# A helical minibinder against a bacterial tautomerase

We begin with a 74-residue minibinder that rests its second and third helices against a bacterial tautomerase enzyme.

The starting design: MTIEEYRQELINKGENDFERYKNGEISEETFFFLLEYFRGQTYVYVKRNGGSEEEIEKFDDFVLSLVEAVNALN

The target: MPIVTLTVLQGRSIDFKNAVFNATHQALVKSGVHQNDTFHRVIELSEDDFRFHPTFPDVKTQRTKEFVLIEILLGTGRSVKVKKEILSNTIRSLSQQGFDSENIMVVFQDIPWENWSPAGGRMPHG

A model of the two together, with the target as the first chain:
Amino acid sequence: MPIVTLTVLQGRSIDFKNAVFNATHQALVKSGVHQNDTFHRVIELSEDDFRFHPTFPDVKTQRTKEFVLIEILLGTGRSVKVKKEILSNTIRSLSQQGFDSENIMVVFQDIPWENWSPAGGRMPHG
Amino acid sequence: MTIEEYRQELINKGENDFERYKNGEISEETFFFLLEYFRGQTYVYVKRNGGSEEEIEKFDDFVLSLVEAVNALN
């Protein structure tokens, strides 16, 4: 049950957003997420409301207006190995589409299953 | 219960749910969701009992084997 949140500067096209959503989703599907398990959102911010450093900590080029923060909120259970595979598959897919991987920041957020209620006030953990 | 015994219990549950999926008792979406939940149960048990990332990876491998089995049926 992943929730994928993109944070971008205003002015990104629908094709830009869909490319990032689709690359992320397909990497999650390869990790065992069902293809219909789609909970994706984008936060668009003005330059006054979204600050990101051009090179910190070790950016090889320079972050541009195409910087994207990808937050993947996951139910706990994936190994570090699987998280590395999700990351590498996402980055590879986007690089093949002309994205600069130095503009892509990814954060995994593991959430214990007792903190989930997908619908109806029902909790999988009990 | 040892980590191995606990993992085997969840493997057995996952295999039973795969049979339920094949019999039409649960949807493909429900089956995949249950596997994600069992990943969580295994993860927590391994961490609480001092297990390594390798113990978690064994359950990852199991989950992916069932995903592949579903794909082979489709």
């Amino acid at each position: 049950m992943p929730i994928v949140t993109l944070t971008v500067l205003q002015g990104r096209s629908i094709d830009f957003k869909n490319a990032v959503f689709n690359a992320t989703h397909q990497a999650l599907v390869k990790s065992g997420v069902h293809q219909n398990d789609t909970f994706h959102r984008v936060i668009e911010l003005s330059e006054d409301d979204f600050r990101f450093h051009p090179t910190f900590p070790d950016v090889k080029t320079q972050r541009t207006k195409e910087f994207v923060l990808i937050e993947i909120l996951l139910g706990t259970g994936r190994s570090v190995k699987v998280k590395k595979e999700i990351l590498s598959n996402t980055i590879r897919s986007l690089s093949q589409q002309g994205f600069d991987s130095e503009n892509i920041m990814v954060v995994f957020q593991d959430i214990p299953w007792e903190n989930w209620s997908p619908a109806g006030g029902r909790m999988p953990h009990g | 219960m040892t980590i191995e015994e606990y993992r085997q219990e969840l493997i057995n549950k996952g295999e039973n749910d795969f049979e339920r999926y094949k019999n039409g008792e649960i949807s493909e979406e429900t089956f995949f969701f249950l596997l994600e939940y069992f990943r969580g149960q295994t993860y927590v048990y391994v961490k609480r009992n001092g297990g390594s990332e390798e113990e978690i990876e064994k359950f990852d491998d199991f989950v992916l084997s069932l995903v592949e089995a579903v794909n082979a049926l489709n």

Every verdict on binding here comes from a predicted score for the interface, and the structures too are computed rather than measured.

On binder helix 2, Glu28, Glu29 and Phe32 gather around target His34. Phe33 and Tyr37 lie against target Trp113 and Pro124, while Glu36 forms a salt bridge with target Arg78. Helix 3 follows the target's Ser79 to Val82 stretch.

Each design mutates the best binder so far, which we call the parent sequence. Residues belong to the binder unless I assign them to the target.

## Around the target's Arg78 and His34 loops

Our first design carries p.Glu36Met, p.Gly40Leu and p.Asp60Ala. Glu36 supplies that salt bridge, Gly40 shares a backbone hydrogen bond with target Thr76, and Asp60 hydrogen-bonds to target Ser79. By the score, the result is far inferior. No reliable bound arrangement emerges, so we can only suspect lost polar pairings or crowding at position 40.

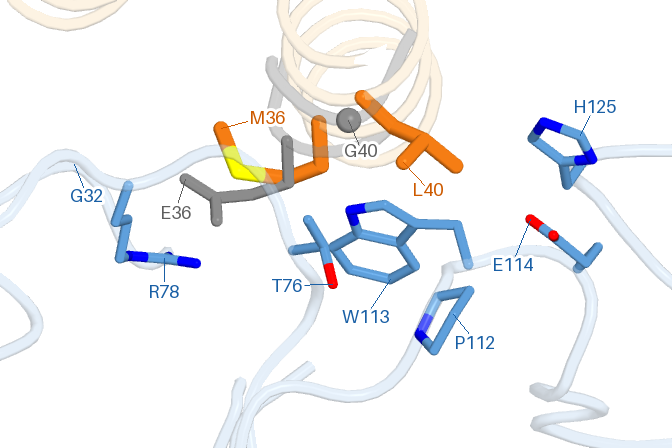
Here are p.Glu36Met and p.Gly40Leu near target Thr76, Arg78 and Trp113, with old side chains gray, new ones orange and target residues blue. Throughout, dashed lines are the polar contacts of just the one model drawn; some don't hold up in repeat predictions, and the text doesn't count them.

Next come p.Arg39Ser, p.Tyr43His and p.Glu53Ser. Arg39 and Glu53 hydrogen-bond to the target backbone at Ser31 and Val80 respectively, and Tyr43 covers target Thr76 and Gly77. This design is also far inferior and cannot be placed with confidence. The shorter side chains may fail to reach their partners.

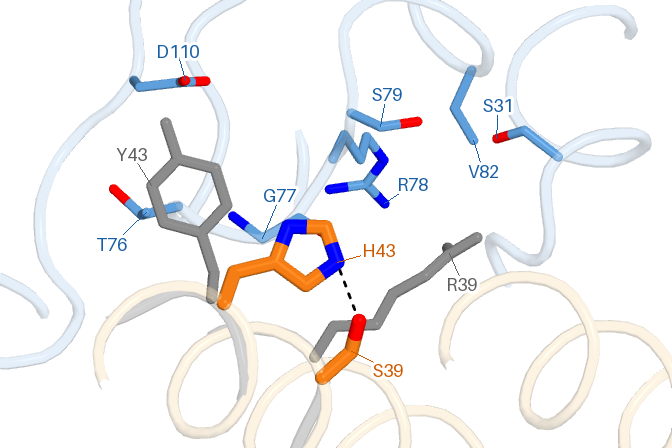
We see p.Arg39Ser and p.Tyr43His beside target Ser31, Thr76, Gly77 and Arg78.

Now take p.Glu36Arg with p.Tyr43Val, changing the partners of target Arg78 and of target Thr76 and Gly77. The score rates it far inferior, again with no trustworthy placement. Repulsion between arginines is plausible, though the aromatic ring goes at the same time.

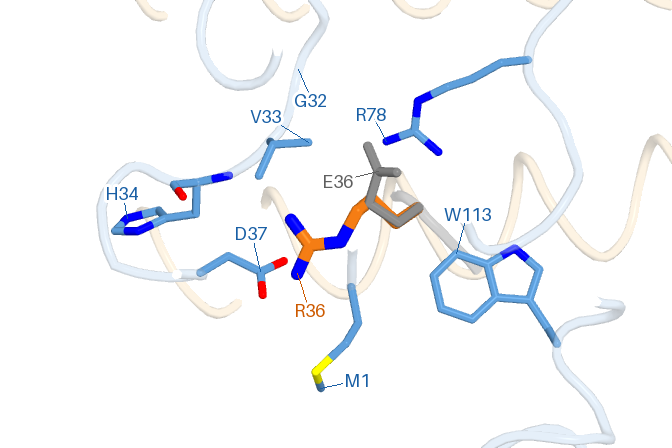
This is p.Glu36Arg among target Met1, Asp37, Arg78 and Trp113.

Consider p.Glu28Tyr, p.Tyr43Arg and p.Val67Ser. Glu28 hydrogen-bonds to target His34, Tyr43 covers the same loop as before, and Val67 grazes target Gly32. The combination proves far inferior. Tyr28 touches target His34 without the bond, Arg43 keeps only target Gly77, and Ser67 meets target Gly32. Glu29 and Phe32 also lose target His34, suggesting that this whole edge loosens.

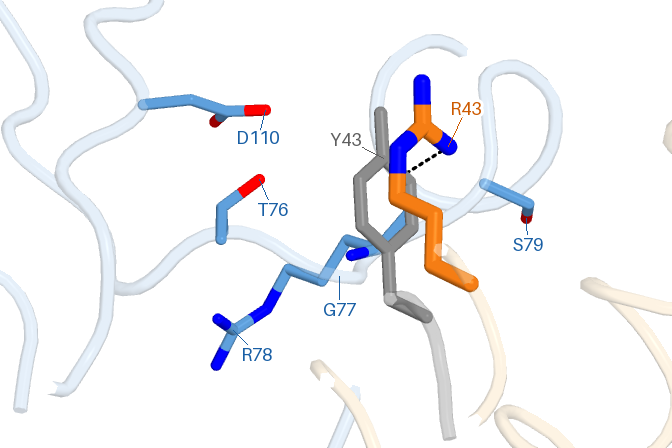
The view shows p.Tyr43Arg by target Thr76, Gly77 and Arg78.

We then pair p.Glu29Asn with p.Val67Ser. Glu29 touches target His34 and hydrogen-bonds to target Asn36, while Val67 sits at the fringe. By the score, this is far inferior. Asn29 keeps the bond but leaves the histidine, and Ser67 only brushes target Gly32. Such modest shifts hardly explain so large a drop.

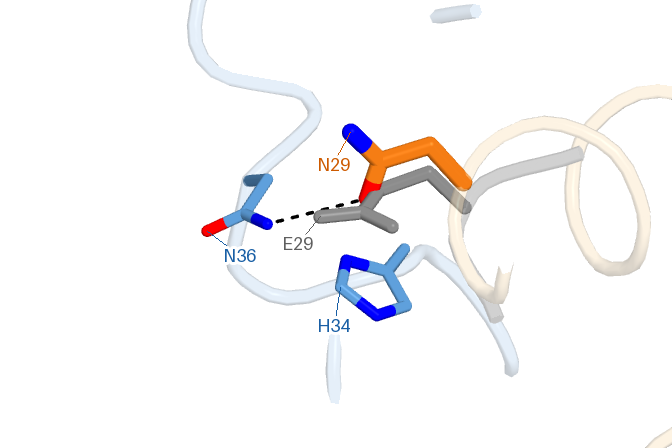
Target His34 and Asn36 appear with p.Glu29Asn.

Another design combines p.Asp17Glu, p.Phe32Tyr and p.Asn74Gln. Of the old residues, only Phe32 steadily touches the target, at its His34. This one is superior by the score, and all three mutations enter the parent sequence. Tyr32 spreads across target Gly32, Val33 and His34, while Glu17 and Gln74 make no lasting contact. Tyrosine's longer reach may suit this loop, although its contribution is not isolated.

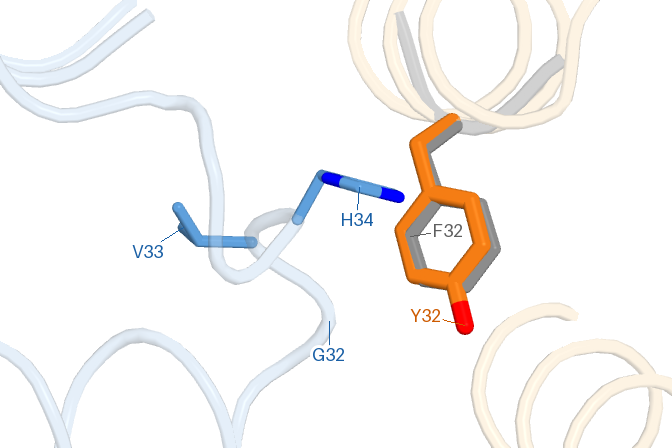
Here p.Phe32Tyr is drawn with target Gly32, Val33 and His34.

## The middle of helix 2 and its neighbors

Into this parent go p.Glu28Asn and p.Gly40Tyr, at positions that hydrogen-bond to target His34 and Thr76 respectively. The design comes out inferior. Asn28 keeps its bond but loses packing. Tyr40 touches target Thr76 and Trp113 and bonds to target Glu114, yet the backbone bond disappears and Phe33 leaves target Met1 and Pro118. Perhaps the added bulk displaces the helix.

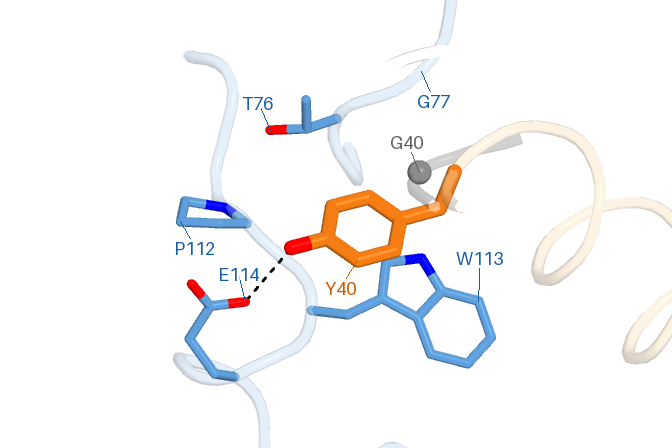
We see p.Gly40Tyr near target Thr76, Trp113 and Glu114.

What about p.Glu36Ser with p.Asp60Glu? Glu36 pairs with target Arg78, and Asp60 bonds to target Ser79. The score finds the design inferior. Glu60 preserves its hydrogen bonds, whereas Ser36 retains only a contact with target Trp113. The missing salt bridge is the likelier cost.

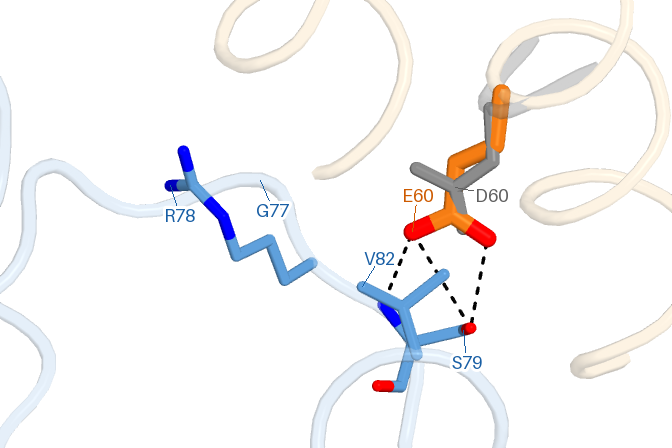
This view places p.Asp60Glu beside target Ser79 and Val82.

Next are p.Arg39Gln and p.Thr42His. Arg39 bonds to the backbone of target Ser31 but lies close to the positive target Arg78; Thr42 has no consistent partner. By the score the pair is superior, and both join the parent sequence. Gln39 rests on target Gly77, and His42 finds no steady contact. Gly40 loses its backbone bond, but Glu36 now nestles against target Arg78 and bonds to the backbone of target Met1. A neutral, polar side chain that still reaches the loop may relieve repulsion, though His42 could also contribute.

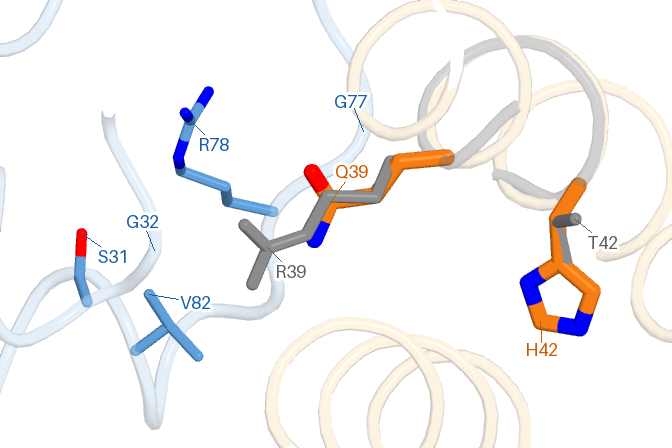
Shown are p.Arg39Gln and p.Thr42His with target Ser31, Gly77 and Arg78.

Now we have p.Tyr37Phe and p.Asp60Glu. In this parent, Tyr37 lies against target Trp113, Pro124 and His125 and bonds to that proline's backbone; Asp60 still holds target Ser79. The score is essentially level, so the parent stays. Phe37 keeps the packing and Glu60 the hydrogen bonds, suggesting that the tyrosine hydroxyl is dispensable and either acid serves at 60.

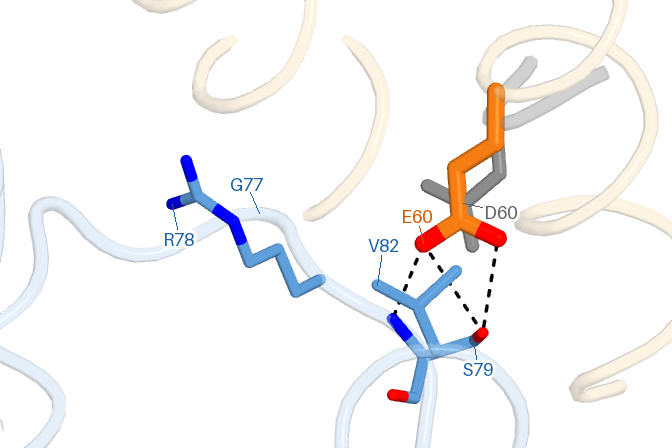
Target Arg78, Ser79 and Val82 accompany p.Asp60Glu.

With p.Glu29Gln and p.Tyr37Arg, we change the partner of target His34 and Asn36, and the ring over target Trp113 and Pro124. The design roughly ties with the parent and is not kept. Gln29 loses its hydrogen bond but still touches target His34, and Arg37 leaves the tryptophan but touches and bonds to target Pro124. Those surviving contacts may be enough.

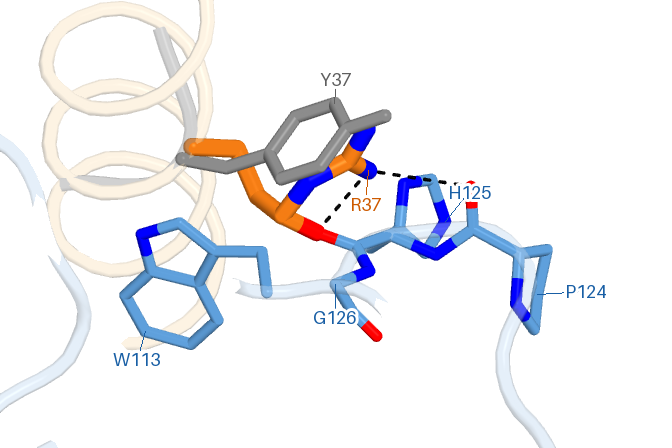
Here is p.Tyr37Arg near target Trp113, Pro124 and His125.

Then come p.Tyr32Gln, p.Glu36Val and p.Gln39Leu. The old residues meet the target's His34 loop, Arg78 and Gly77 respectively. This design is far inferior by the score, and its position on the target is uncertain. Losing the ring and the acid together probably strips the center of the interface.

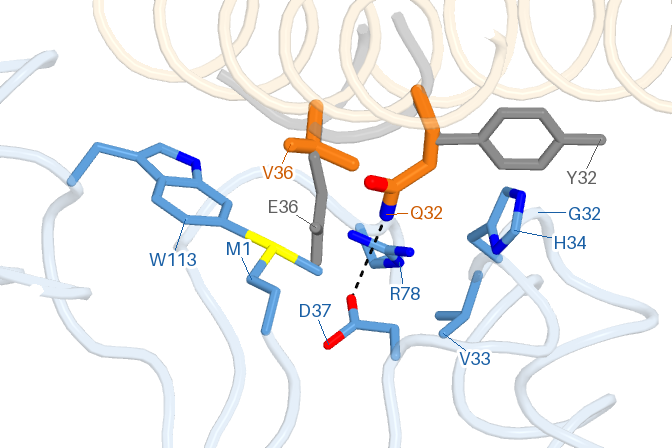
We see p.Glu36Val and p.Tyr32Gln with target His34, Arg78 and Trp113.

Our next set is p.Tyr32Phe, p.Gln39Ala and p.His42Val. Tyr32 spans target Gly32 to His34, Gln39 meets target Gly77, and His42 has no regular partner. The score marks it inferior. Phe32 gives up target Gly32, and Ala39 scarcely reaches the target. Thinner coverage may be responsible, which would mean position 39 needs reach as well as neutrality.

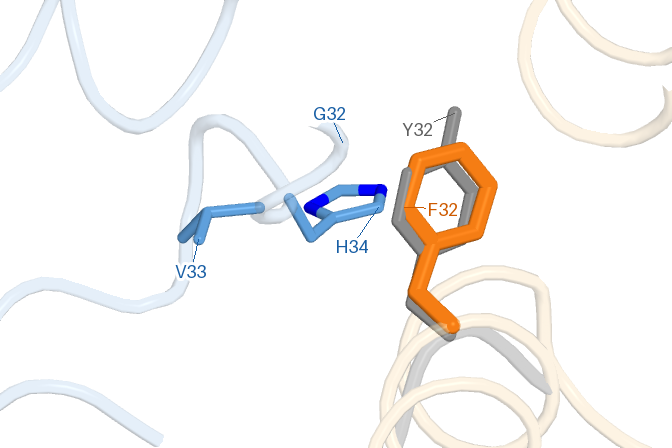
This is p.Tyr32Phe beside target Gly32, Val33 and His34.

## Helix 3 together with helix 2

Take p.Glu29Ser and p.Glu57Lys. Glu29 engages target His34 and Asn36, and Glu57 leans on target Lys81. The outcome is far inferior by the score. Ser29 loses steady contact, while Lys57 stays against the target lysine, putting like charges together. Either change could hurt.

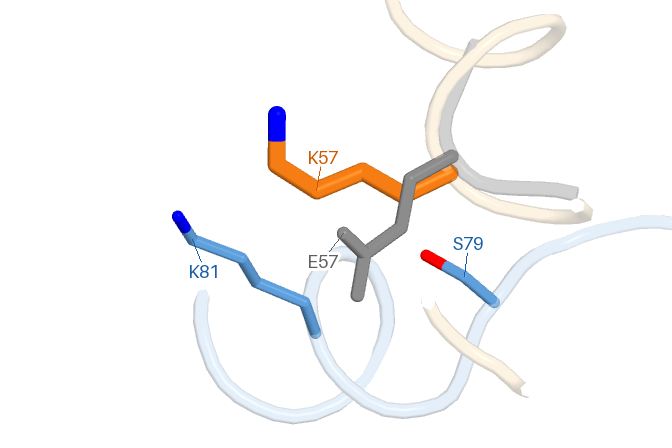
Target Ser79 and Lys81 are drawn with p.Glu57Lys.

We move to p.Glu28Asp, p.Glu36Ser and p.Val67Pro. Glu28 bonds to target His34, Glu36 engages target Met1, Arg78 and Trp113, and Val67 now rests on target Gly32. The score puts this design far below the parent. Asp28 keeps its contacts, but Ser36 touches only target Trp113 and Pro67 has no steady partner. The salt bridge is probably missed again, and proline may add to the cost by distorting helix 3.

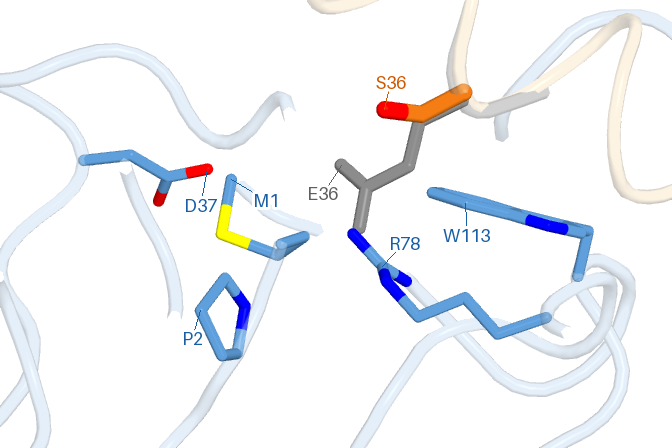
Here p.Glu36Ser sits among target Met1, Asp37, Arg78 and Trp113.

Now consider p.Glu29Asp, p.Asp60Lys and p.Leu64Ile, where the old residues contact target His34, Ser79 and Ser31 respectively. This design ranks as far inferior. Asp29 and Ile64 only skim the surface, and Lys60 touches target Val82 without bonding to target Ser79. Lysine cannot accept hydrogen bonds as a carboxylate does, which probably explains part of the loss.

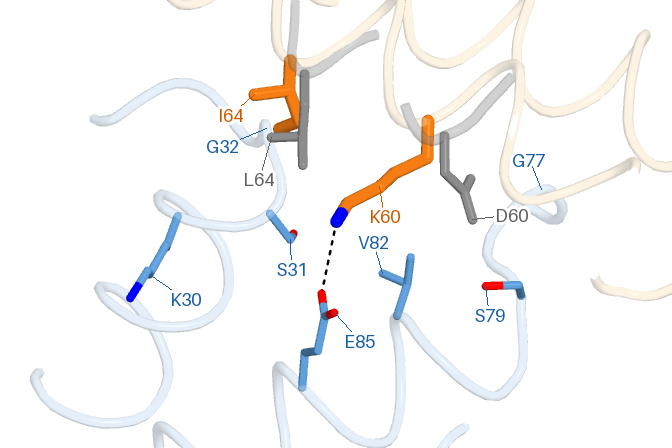
Shown are p.Asp60Lys and p.Leu64Ile near target Ser31, Ser79 and Val82.

Another design brings p.Glu28Tyr, p.Phe33Ile and p.Glu57Trp. Glu28 bonds to target His34, Phe33 nests among target Met1, Trp113, Pro118 and Pro124, and Glu57 meets target Lys81. By the score it is far inferior. Tyr28 and Trp57 keep their neighbors, though the histidine bond goes, and Ile33 touches only target His125. A short, branched side chain seems a poor filler for that site, but the blame may be shared.

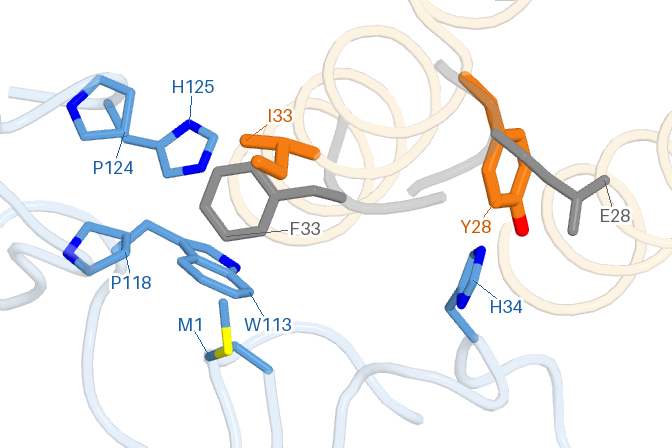
Here p.Phe33Ile and p.Glu28Tyr appear with target Met1, His34, Trp113 and His125.

We turn to p.Glu36Leu and p.Val67Arg, replacing the acid beside target Arg78 and the valine on target Gly32. The score judges the pair far inferior. Leu36 touches target Val33 and Trp113, and Arg67 bonds to the backbone of target Val29. The new contacts apparently cannot offset the lost salt bridge and Tyr32's retreat from target Gly32 and Val33.

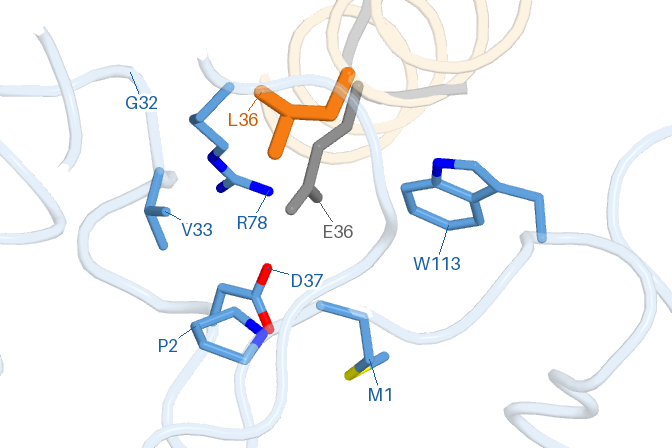
We see p.Glu36Leu among target Met1, Val33, Arg78 and Trp113.

And what of p.Gly40Ala with p.Glu53Leu? Gly40 lightly brushes target Thr76, Gly77 and Trp113, while Glu53 bonds to the backbone of target Val80. This design is far inferior by the score. Ala40 presses on target Trp113, and Leu53 moves to target Ser79 without a hydrogen bond. Phe33, Glu36 and Tyr37 all shed contacts, so even a methyl group may shift helix 2, though the milder result with Tyr40 suggests the lost bond at 53 matters too.

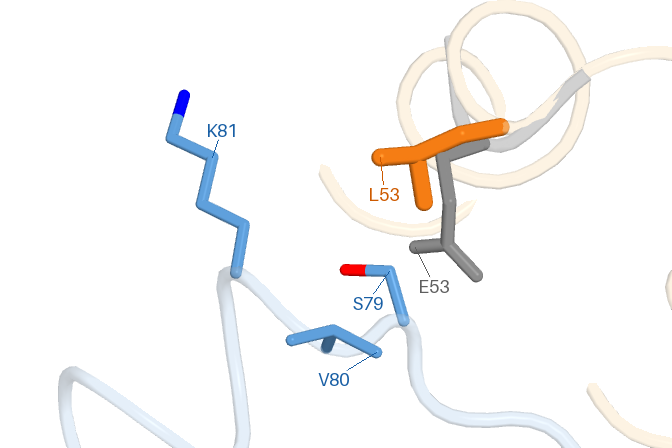
This view shows p.Glu53Leu by target Ser79, Val80 and Lys81.

## The interface as a whole

The best design carries p.Asp17Glu, p.Phe32Tyr, p.Arg39Gln, p.Thr42His and p.Asn74Gln. It is far superior to the start by the score, and its interface is predicted with confidence.

Its sequence: MTIEEYRQELINKGENEFERYKNGEISEETFYFLLEYFQGQHYVYVKRNGGSEEEIEKFDDFVLSLVEAVNALQ

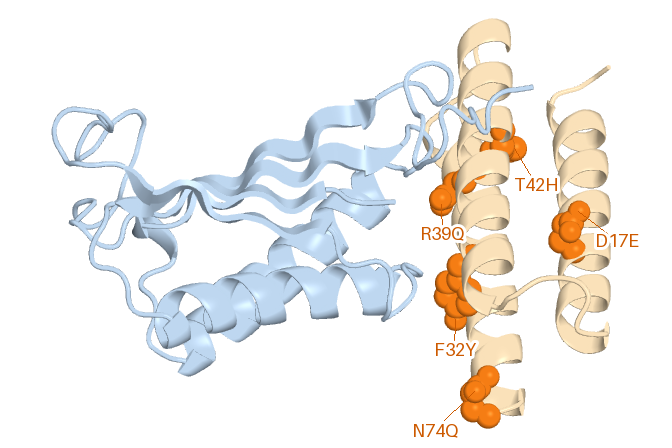
The whole final complex shows the target in pale blue and the binder in pale orange, with the side chains that differ from the start as orange spheres.

So what does this target want? Because mutations always come in groups, our reading of each position is an inference. At the center, the predictions favor glutamate at binder position 36, facing target Arg78; every design that replaces it is inferior. Around it they favor tyrosine at 32 across the target's His34 loop, phenylalanine at 33 against target Trp113, neutral glutamine at 39, glycine at 40, and tyrosine at 43 over target Thr76 and Gly77. Position 37 appears more forgiving, accepting phenylalanine or arginine.

At the edges, they favor a hydrogen-bonding glutamate at 28 and glutamate or glutamine at 29, long enough to reach target His34. Helix 3 does best with glutamates at 53 and 57, either acid at 60 for target Ser79, and Leu64 and Val67 left in place.

The predictions disfavor positive charge next to target Arg78 or Lys81, added bulk at 40, proline within helix 3, and hydrophobic replacements for the acids that make hydrogen bonds.